Fitting a helical minibinder to a peptidoglycan binding-like domain

How does a small protein grip a surface where oily and charged groups lie side by side? Burying the oily ones sheds ordered water, but burying a charge is costly unless it finds a partner. That is the problem posed by this site on a peptidoglycan binding-like domain-containing protein from a Verrucomicrobiota bacterium. Every structure and binding effect here comes from computation, and none from measurement.

Target: MDAFHRHRHEWHDRDWWHNHCDTIVFVTTGYYFLDGSYWYPAFGYDPLNSYYDYDGPIYTYGNLLPDEVIANVQVALQNAGYYFGQITGSLSFDTRAALANFQRDYGLEITGAIDEATVGTLGLSQSDSEFQTDSQF

Starting binder: SLADYYNMSEEELEEFLEELIEAVKKSSGGKADYEVALAILAGYEDYFEDFEKVLEIFEKVFKKFQ

Predicted complex (target, then binder):
Amino acid sequence: MDAFHRHRHEWHDRDWWHNHCDTIVFVTTGYYFLDGSYWYPAFGYDPLNSYYDYDGPIYTYGNLLPDEVIANVQVALQNAGYYFGQITGSLSFDTRAALANFQRDYGLEITGAIDEATVGTLGLSQSDSEFQTDSQF
Amino acid sequence: SLADYYNMSEEELEEFLEELIEAVKKSSGGKADYEVALAILAGYEDYFEDFEKVLEIFEKVFKKFQ
């Protein structure tokens, strides 16, 4: 199922979200729900206290929250020479531009979004078990 | 929010697009790649009532960065 078309602008009141979603988290400035391996804005859950820089899906790995994934992506993009801003955990224009330039250069779909292929190409979704083996000494 | 984008004046829209293109320029060593800027802009399509108009203004604004 195409993550970019799933849950697009899906608005519900708070009771609906409580009755239909097991995982809703508050992250930085807004509430997100988890469906599959993607976080999505929980529009309507608390509209007076929610703000989203980017309202599309955010791929997650290792049970990371939206801001944790974004921060890891920002660090990886910085190390790769694409991102020069602060590590904010937010998908601002600077972060999305770095993503899109990286995606263009690596032959990925140019979306400016955090998807599975991009996270994999950045080396972020790889198992930490390789480091666990080394670190036991 | 969608409401904010629906109420943008043309001048406000030009400023929005300039900020977007500036971000692309900063992340690519001083050159704003058209395909990259367009892909980012496409992610905001649902924020605008008339996205074709937005694209027309984008083309005009982007020429300033060439």

Each candidate carries one or more swaps in the binder and is compared with the incumbent, the best design so far. Unless it takes over, its swaps are dropped.

1. What does Tyr44Trp do in the binder's third helix? Prediction: computed binding goes down. Tyrosine lies against target Phe93, and tryptophan reaches target Arg96 as well. However, binder Glu35 leaves target Ile110, and binder Ile40 loses its backbone hydrogen bond to Arg96. The larger ring may gain its contact at its neighbours' expense.

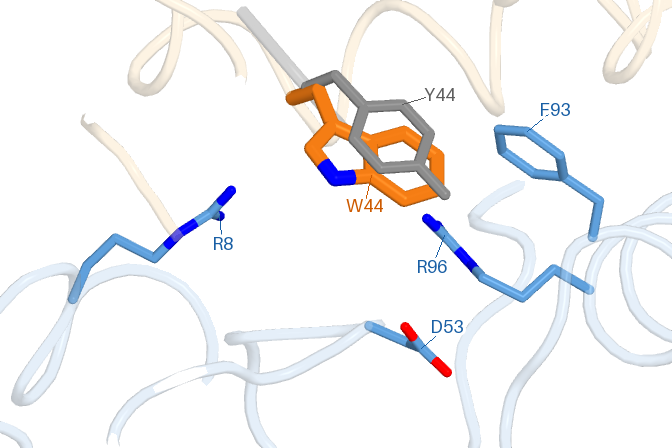
Tyr44Trp near target Phe93 and Arg96, with the old side chain gray, the new one orange and target residues blue. In every panel, a dashed line is a polar contact in that particular model; a bond that most other predictions lack is treated as absent in the text.

2. And Ala39Trp, on the same helix? Prediction: it underperforms badly in silico. Alanine rests on target Ile110, whereas with tryptophan no reliable binding arrangement emerges. The likely reason is that this spot has little room for a large side chain.

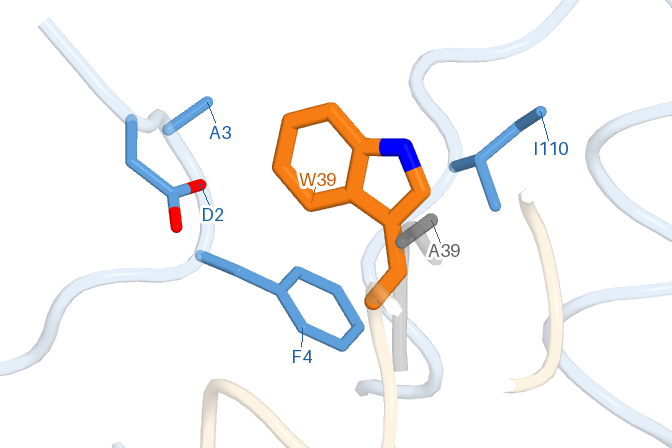
Ala39Trp with target Phe4 and Ile110.

3. How does Val24Tyr/Asp46Thr fare? Prediction: computed binding drops sharply. Tyrosine turns a glancing contact with target Ala97 into a fuller one, but threonine gives up aspartate's salt bridge to target Arg8 and only grazes target His9. Losing the charge pair is a plausible cause, though either swap could be responsible.

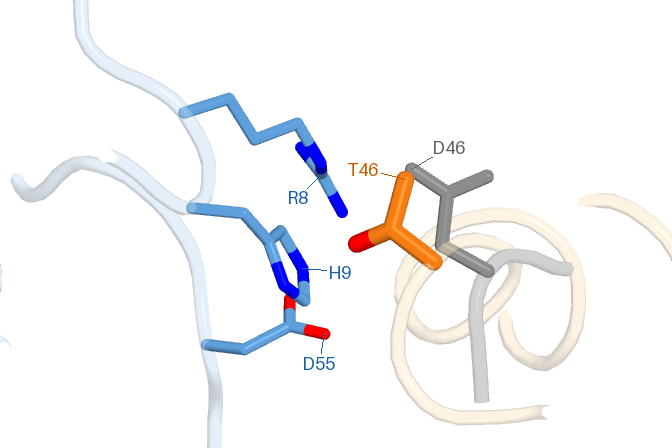
Asp46Thr with target Arg8, His9 and Asp55.

4. Does Leu2Lys, in the first helix, make a difference? Prediction: computed binding is essentially unchanged, so the incumbent stays. Leucine only brushes target His9, and lysine finds no lasting partner. In this design the position seems to have little to lose.

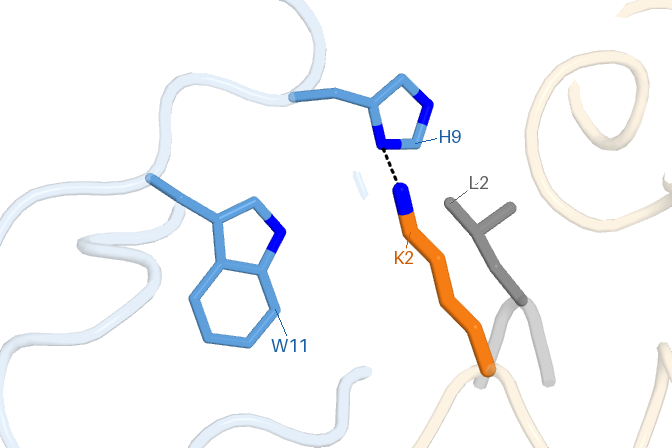
Leu2Lys near target His9 and Trp11.

5. What comes of Glu19Met/Val24Asn/Ala39Leu/Ile40Leu? Prediction: in silico, this candidate underperforms by a wide margin. The original residues meet target Phe93 (Glu19), Ile110 (Ala39) and the stretch from Arg96 to Ala100 (Ile40). The new complex is too uncertain for its contacts to be read. Enlarging Ala39 is again a suspect, but it is not tested alone here.

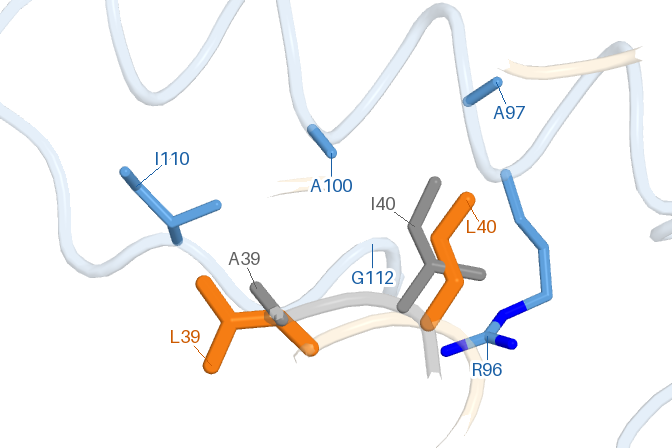
Ile40Leu and Ala39Leu with target Arg96, Ala97, Ala100 and Ile110.

6. Where does Phe16Met/Glu45Phe leave us? Prediction: computed binding goes up, and both swaps enter the new incumbent. Methionine takes over phenylalanine's contact with target Phe93, while position 45 stays clear of the target. The backbone of binder Gly43 gains a hydrogen bond to target Arg8, although other contacts lapse. A flexible methionine may fit the target's ring better, but the credit cannot be divided.

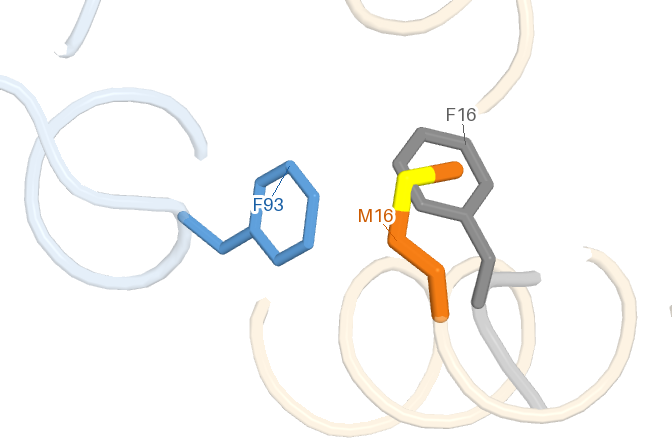
Phe16Met beside target Phe93.

7. What about Ala39Leu/Tyr44Ser, both in the third helix? Prediction: computed binding falls steeply. Leucine extends from target Ile110 to Thr111. Serine hydrogen-bonds to target Arg96 but no longer covers Phe93, and binder Asp46 ends up near the like-charged target Asp55. Crowding, lost aromatic contact and repulsion could all contribute.

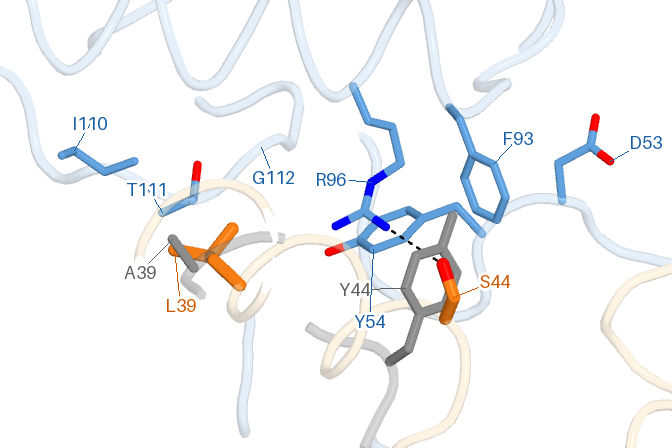
Tyr44Ser and Ala39Leu with target Phe93, Arg96, Ile110 and Thr111.

8. Does Lys26Arg, in the second helix, matter? Prediction: the candidate performs about level with the incumbent in silico and is not kept. Both side chains form a salt bridge with target Asp94, which suggests that either positive group serves.

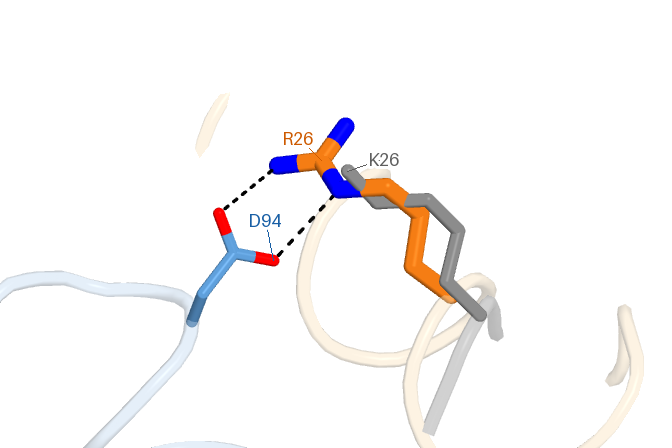
Lys26Arg with target Asp94.

9. What follows from Leu20Trp, also in the second helix? Prediction: computed binding holds steady, and leucine stays. Tryptophan keeps the contact with target Phe93 and adds Arg96 and Ala97, but binder Ile40 lets go of those same residues. One side chain apparently just takes over another's work.

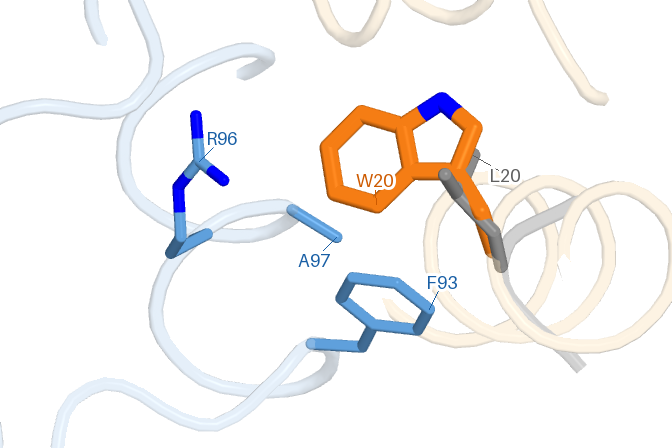
Leu20Trp with target Phe93, Arg96 and Ala97.

10. How does Lys26Gln/Tyr44Pro compare? Prediction: it underperforms in silico. Neutral glutamine loses the salt bridge to target Asp94, and proline abandons target Phe93 and Arg96. Proline also lacks the backbone NH that a helix normally uses. Binder Ile40 picks up contacts with Phe93 and Arg96, seemingly too little to compensate.

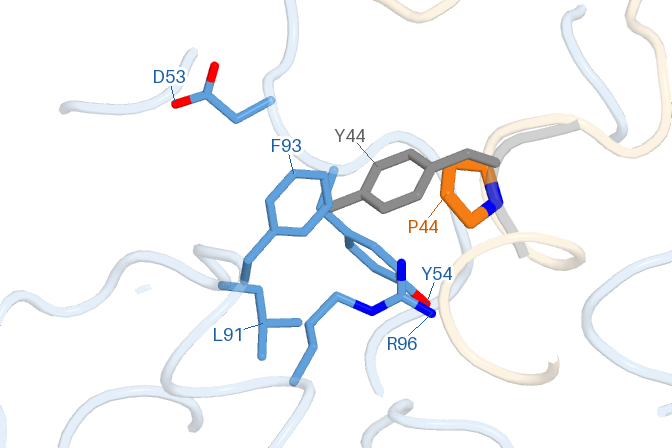
Tyr44Pro with target Phe93 and Arg96.

11. What happens with the isomer swap Leu20Ile? Prediction: it outperforms in silico and becomes the incumbent. Both residues lie against target Phe93, so the contacts do not explain the gain. Since the much larger tryptophan changes little, shape may count for more than size here.

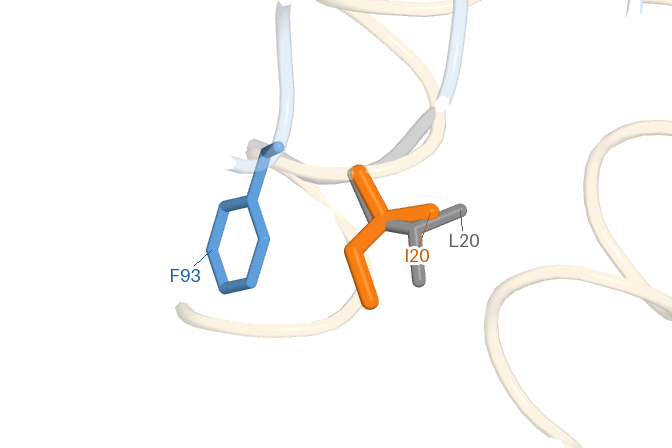
Leu20Ile beside target Phe93.

12. What is the effect of Tyr44Lys/Asp46Pro? Prediction: computed binding goes far down. Lysine trades the contacts with target Phe93 and Arg96 for a hydrogen bond to the backbone of target Tyr52, and proline forfeits the salt bridge to target Arg8. The binder also sits differently, perhaps because neighbouring anchors go together or because proline distorts the helix.

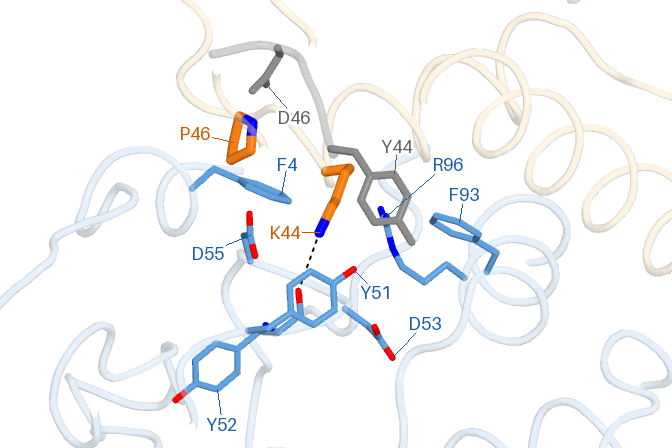
Tyr44Lys and Asp46Pro with target Phe4, Tyr52, Phe93 and Arg96.

13. How about Tyr5Glu/Ser27Lys/Ala39Arg/Ile40Leu? Prediction: the candidate heavily underperforms in silico. Serine hydrogen-bonds to target Asn101 and the backbone of target Tyr82, while lysine merely leans on them and on Phe84. Arginine still meets target Ile110, leucine loses target Ala100, and position 5 remains marginal. Long charged side chains probably suit these close quarters poorly, though no swap is isolated.

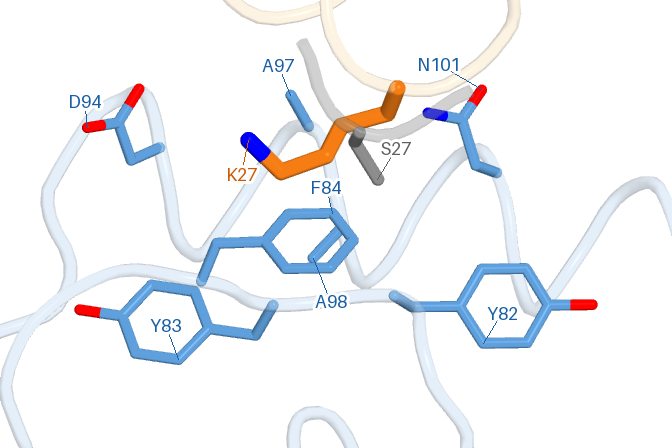
Ser27Lys with target Tyr82, Phe84 and Asn101.

14. What does Ala23Val/Ala42Val bring? Prediction: a large fall in computed binding. Val23 meets target Phe93 and Asp94 as alanine does, and Val42 just skims target Arg8. Nearby, binder Lys26 loses its salt bridge to Asp94 and binder Ser27 its bond to target Tyr82, despite new bonds to target Asn101. Extra bulk at 23 may nudge the second helix, and valine is also a poorer helix former than alanine.

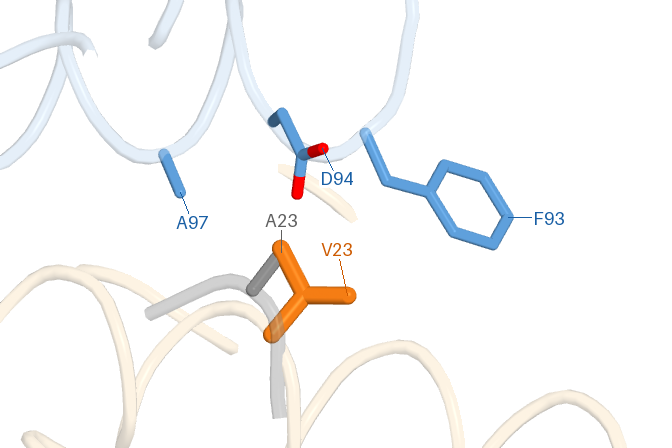
Ala23Val with target Phe93, Asp94 and Ala97.

15. And Ile40Val, which removes a single carbon? Prediction: computed binding rises, and valine joins the incumbent. It keeps the side-chain contact and backbone hydrogen bond with target Arg96 but releases Ala97 and Ala100. Binder Val24 now meets Ala97 in place of binder Ser27. A shorter side chain may let the helices seat more comfortably.

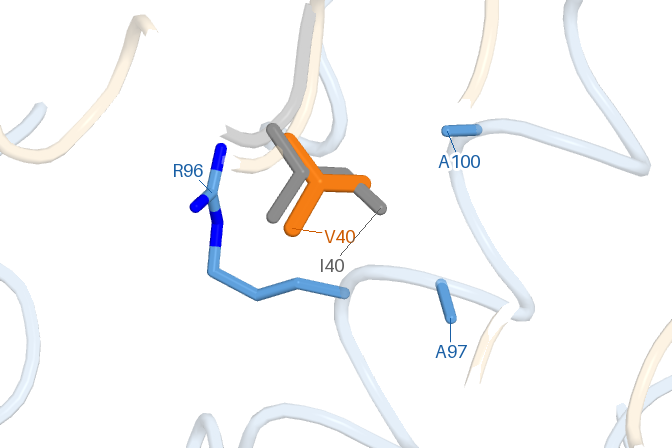
Ile40Val with target Arg96, Ala97 and Ala100.

16. Where does Ile20Leu/Ser28Gln/Glu35Asp/Asp46Pro land? Prediction: it underperforms severely in silico. Glutamine gains a hydrogen bond to target Asn101, and leucine still meets target Phe93. The shorter Asp35 no longer reaches target Ile110, however, and proline removes the salt bridge to target Arg8. The candidate also reverses an earlier gain at position 20, so the blame may be shared.

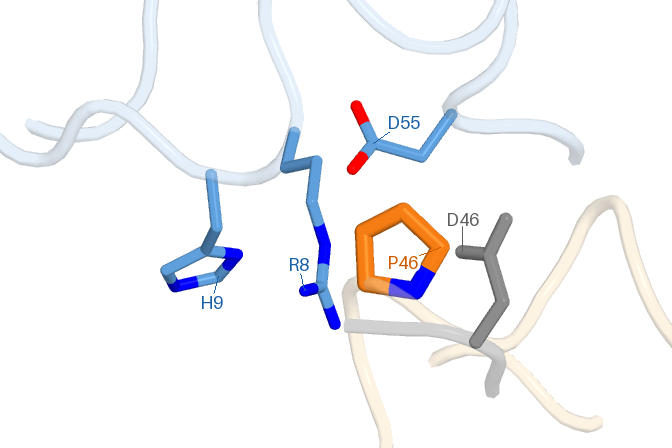
Asp46Pro with target Arg8, His9 and Asp55, the old binder overlaid on the new pose.

17. What results from Ser9Asn/Lys26Arg/Gly43Asn/Glu49Lys? Prediction: computed binding goes up, and all four swaps carry forward. Glycine offers only a backbone bond to target Arg8. Asparagine instead nestles against target Phe4 and Arg96, hydrogen-bonding to Arg96 and the backbone of target Thr111. Arg26 keeps the bridge to target Asp94, and loop positions 9 and 49 stay off the target. Asn43 is the likeliest contributor, as an amide can both donate and accept hydrogen bonds.

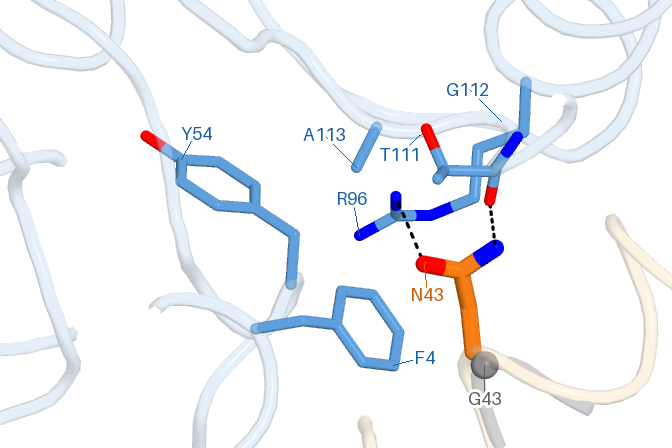
Gly43Asn with target Phe4, Arg96 and Thr111.

18. What if Asn43Ser follows? Prediction: in silico, it underperforms. Serine keeps a hydrogen bond to target Arg96 but loses Phe4 and Thr111, and binder Leu2 comes away from target Tyr52 and Tyr54. This lone swap supports the idea that asparagine's reach and amide group matter.

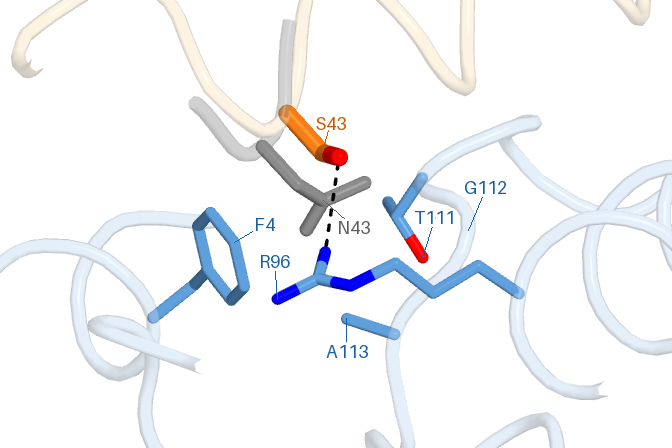
Asn43Ser with target Phe4, Arg96 and Thr111.

19. How does Leu2Glu/Ala42Leu do? Prediction: computed binding declines. In this incumbent, Leu2 lies against target Tyr52, Tyr54 and Asp55 and bonds backbone to backbone with Tyr52. Glutamate makes only fleeting contacts, Leu42 finds no partner, and binder Tyr47 loses its hydrogen bond to Asp55. Position 2 accepts lysine while loosely engaged, but once seated on this aromatic, acidic loop it may be a poor place for a negative charge. Leu42 could contribute too.

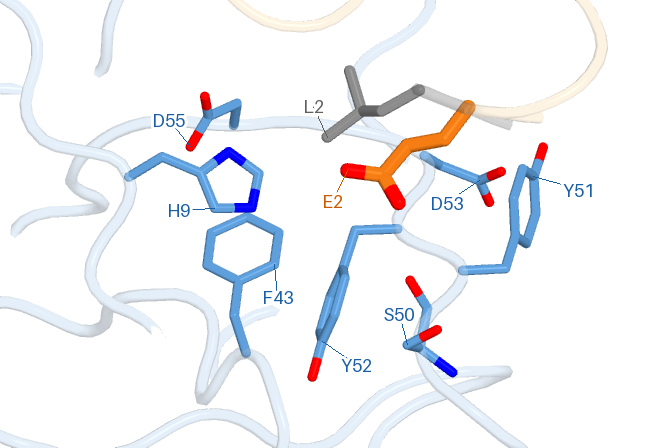
Leu2Glu with target Tyr51, Tyr52, Asp53 and Asp55.

The best design is candidate 17, which far outperforms the start in silico and has a confidently modelled interface. It carries Ser9Asn/Phe16Met/Leu20Ile/Lys26Arg/Ile40Val/Gly43Asn/Glu45Phe/Glu49Lys.

Final binder: SLADYYNMNEEELEEMLEEIIEAVKRSSGGKADYEVALAVLANYFDYFKDFEKVLEIFEKVFKKFQ

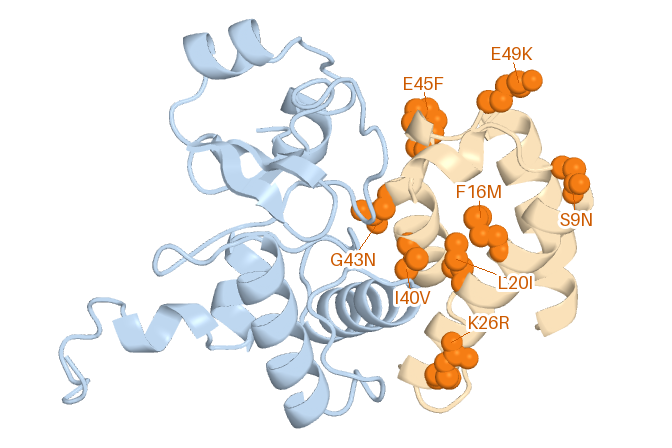
The final complex, with the target pale blue, the binder pale orange and side chains that differ from the start as orange spheres.

So what does this target want? The predictions favor a mostly nonpolar collar around its Phe93, formed by binder Met16, Ile20, Ala23 and Tyr44, with Glu19 alongside. They favor compact side chains where the helices come close: alanine at 39 against target Ile110, and valine at 40 against target Arg96 and Ala97. Binder Val36 covers target Ala100, Asn101 and Arg104, and Leu2 rests on the target's tyrosine-rich loop.

Among polar groups, the clearest predicted preference is asparagine at 43, linking target Arg96 and Thr111. The best design also has serine at 27 for target Tyr82 and Asn101, a positive residue at 26 for target Asp94, and aspartate at 33 for target Arg104. Its Asp46, whose partner is now target His9, is replaced only in candidates that lose ground.

The predictions weigh against bulk at 39, replacing Tyr44, and shortening Asn43. With less certainty, since those swaps come in groups, they also disfavor enlarging 23 or 27, a negative charge at 2, and proline in the third helix. Throughout, good fit appears to count for more than simply touching more of the target.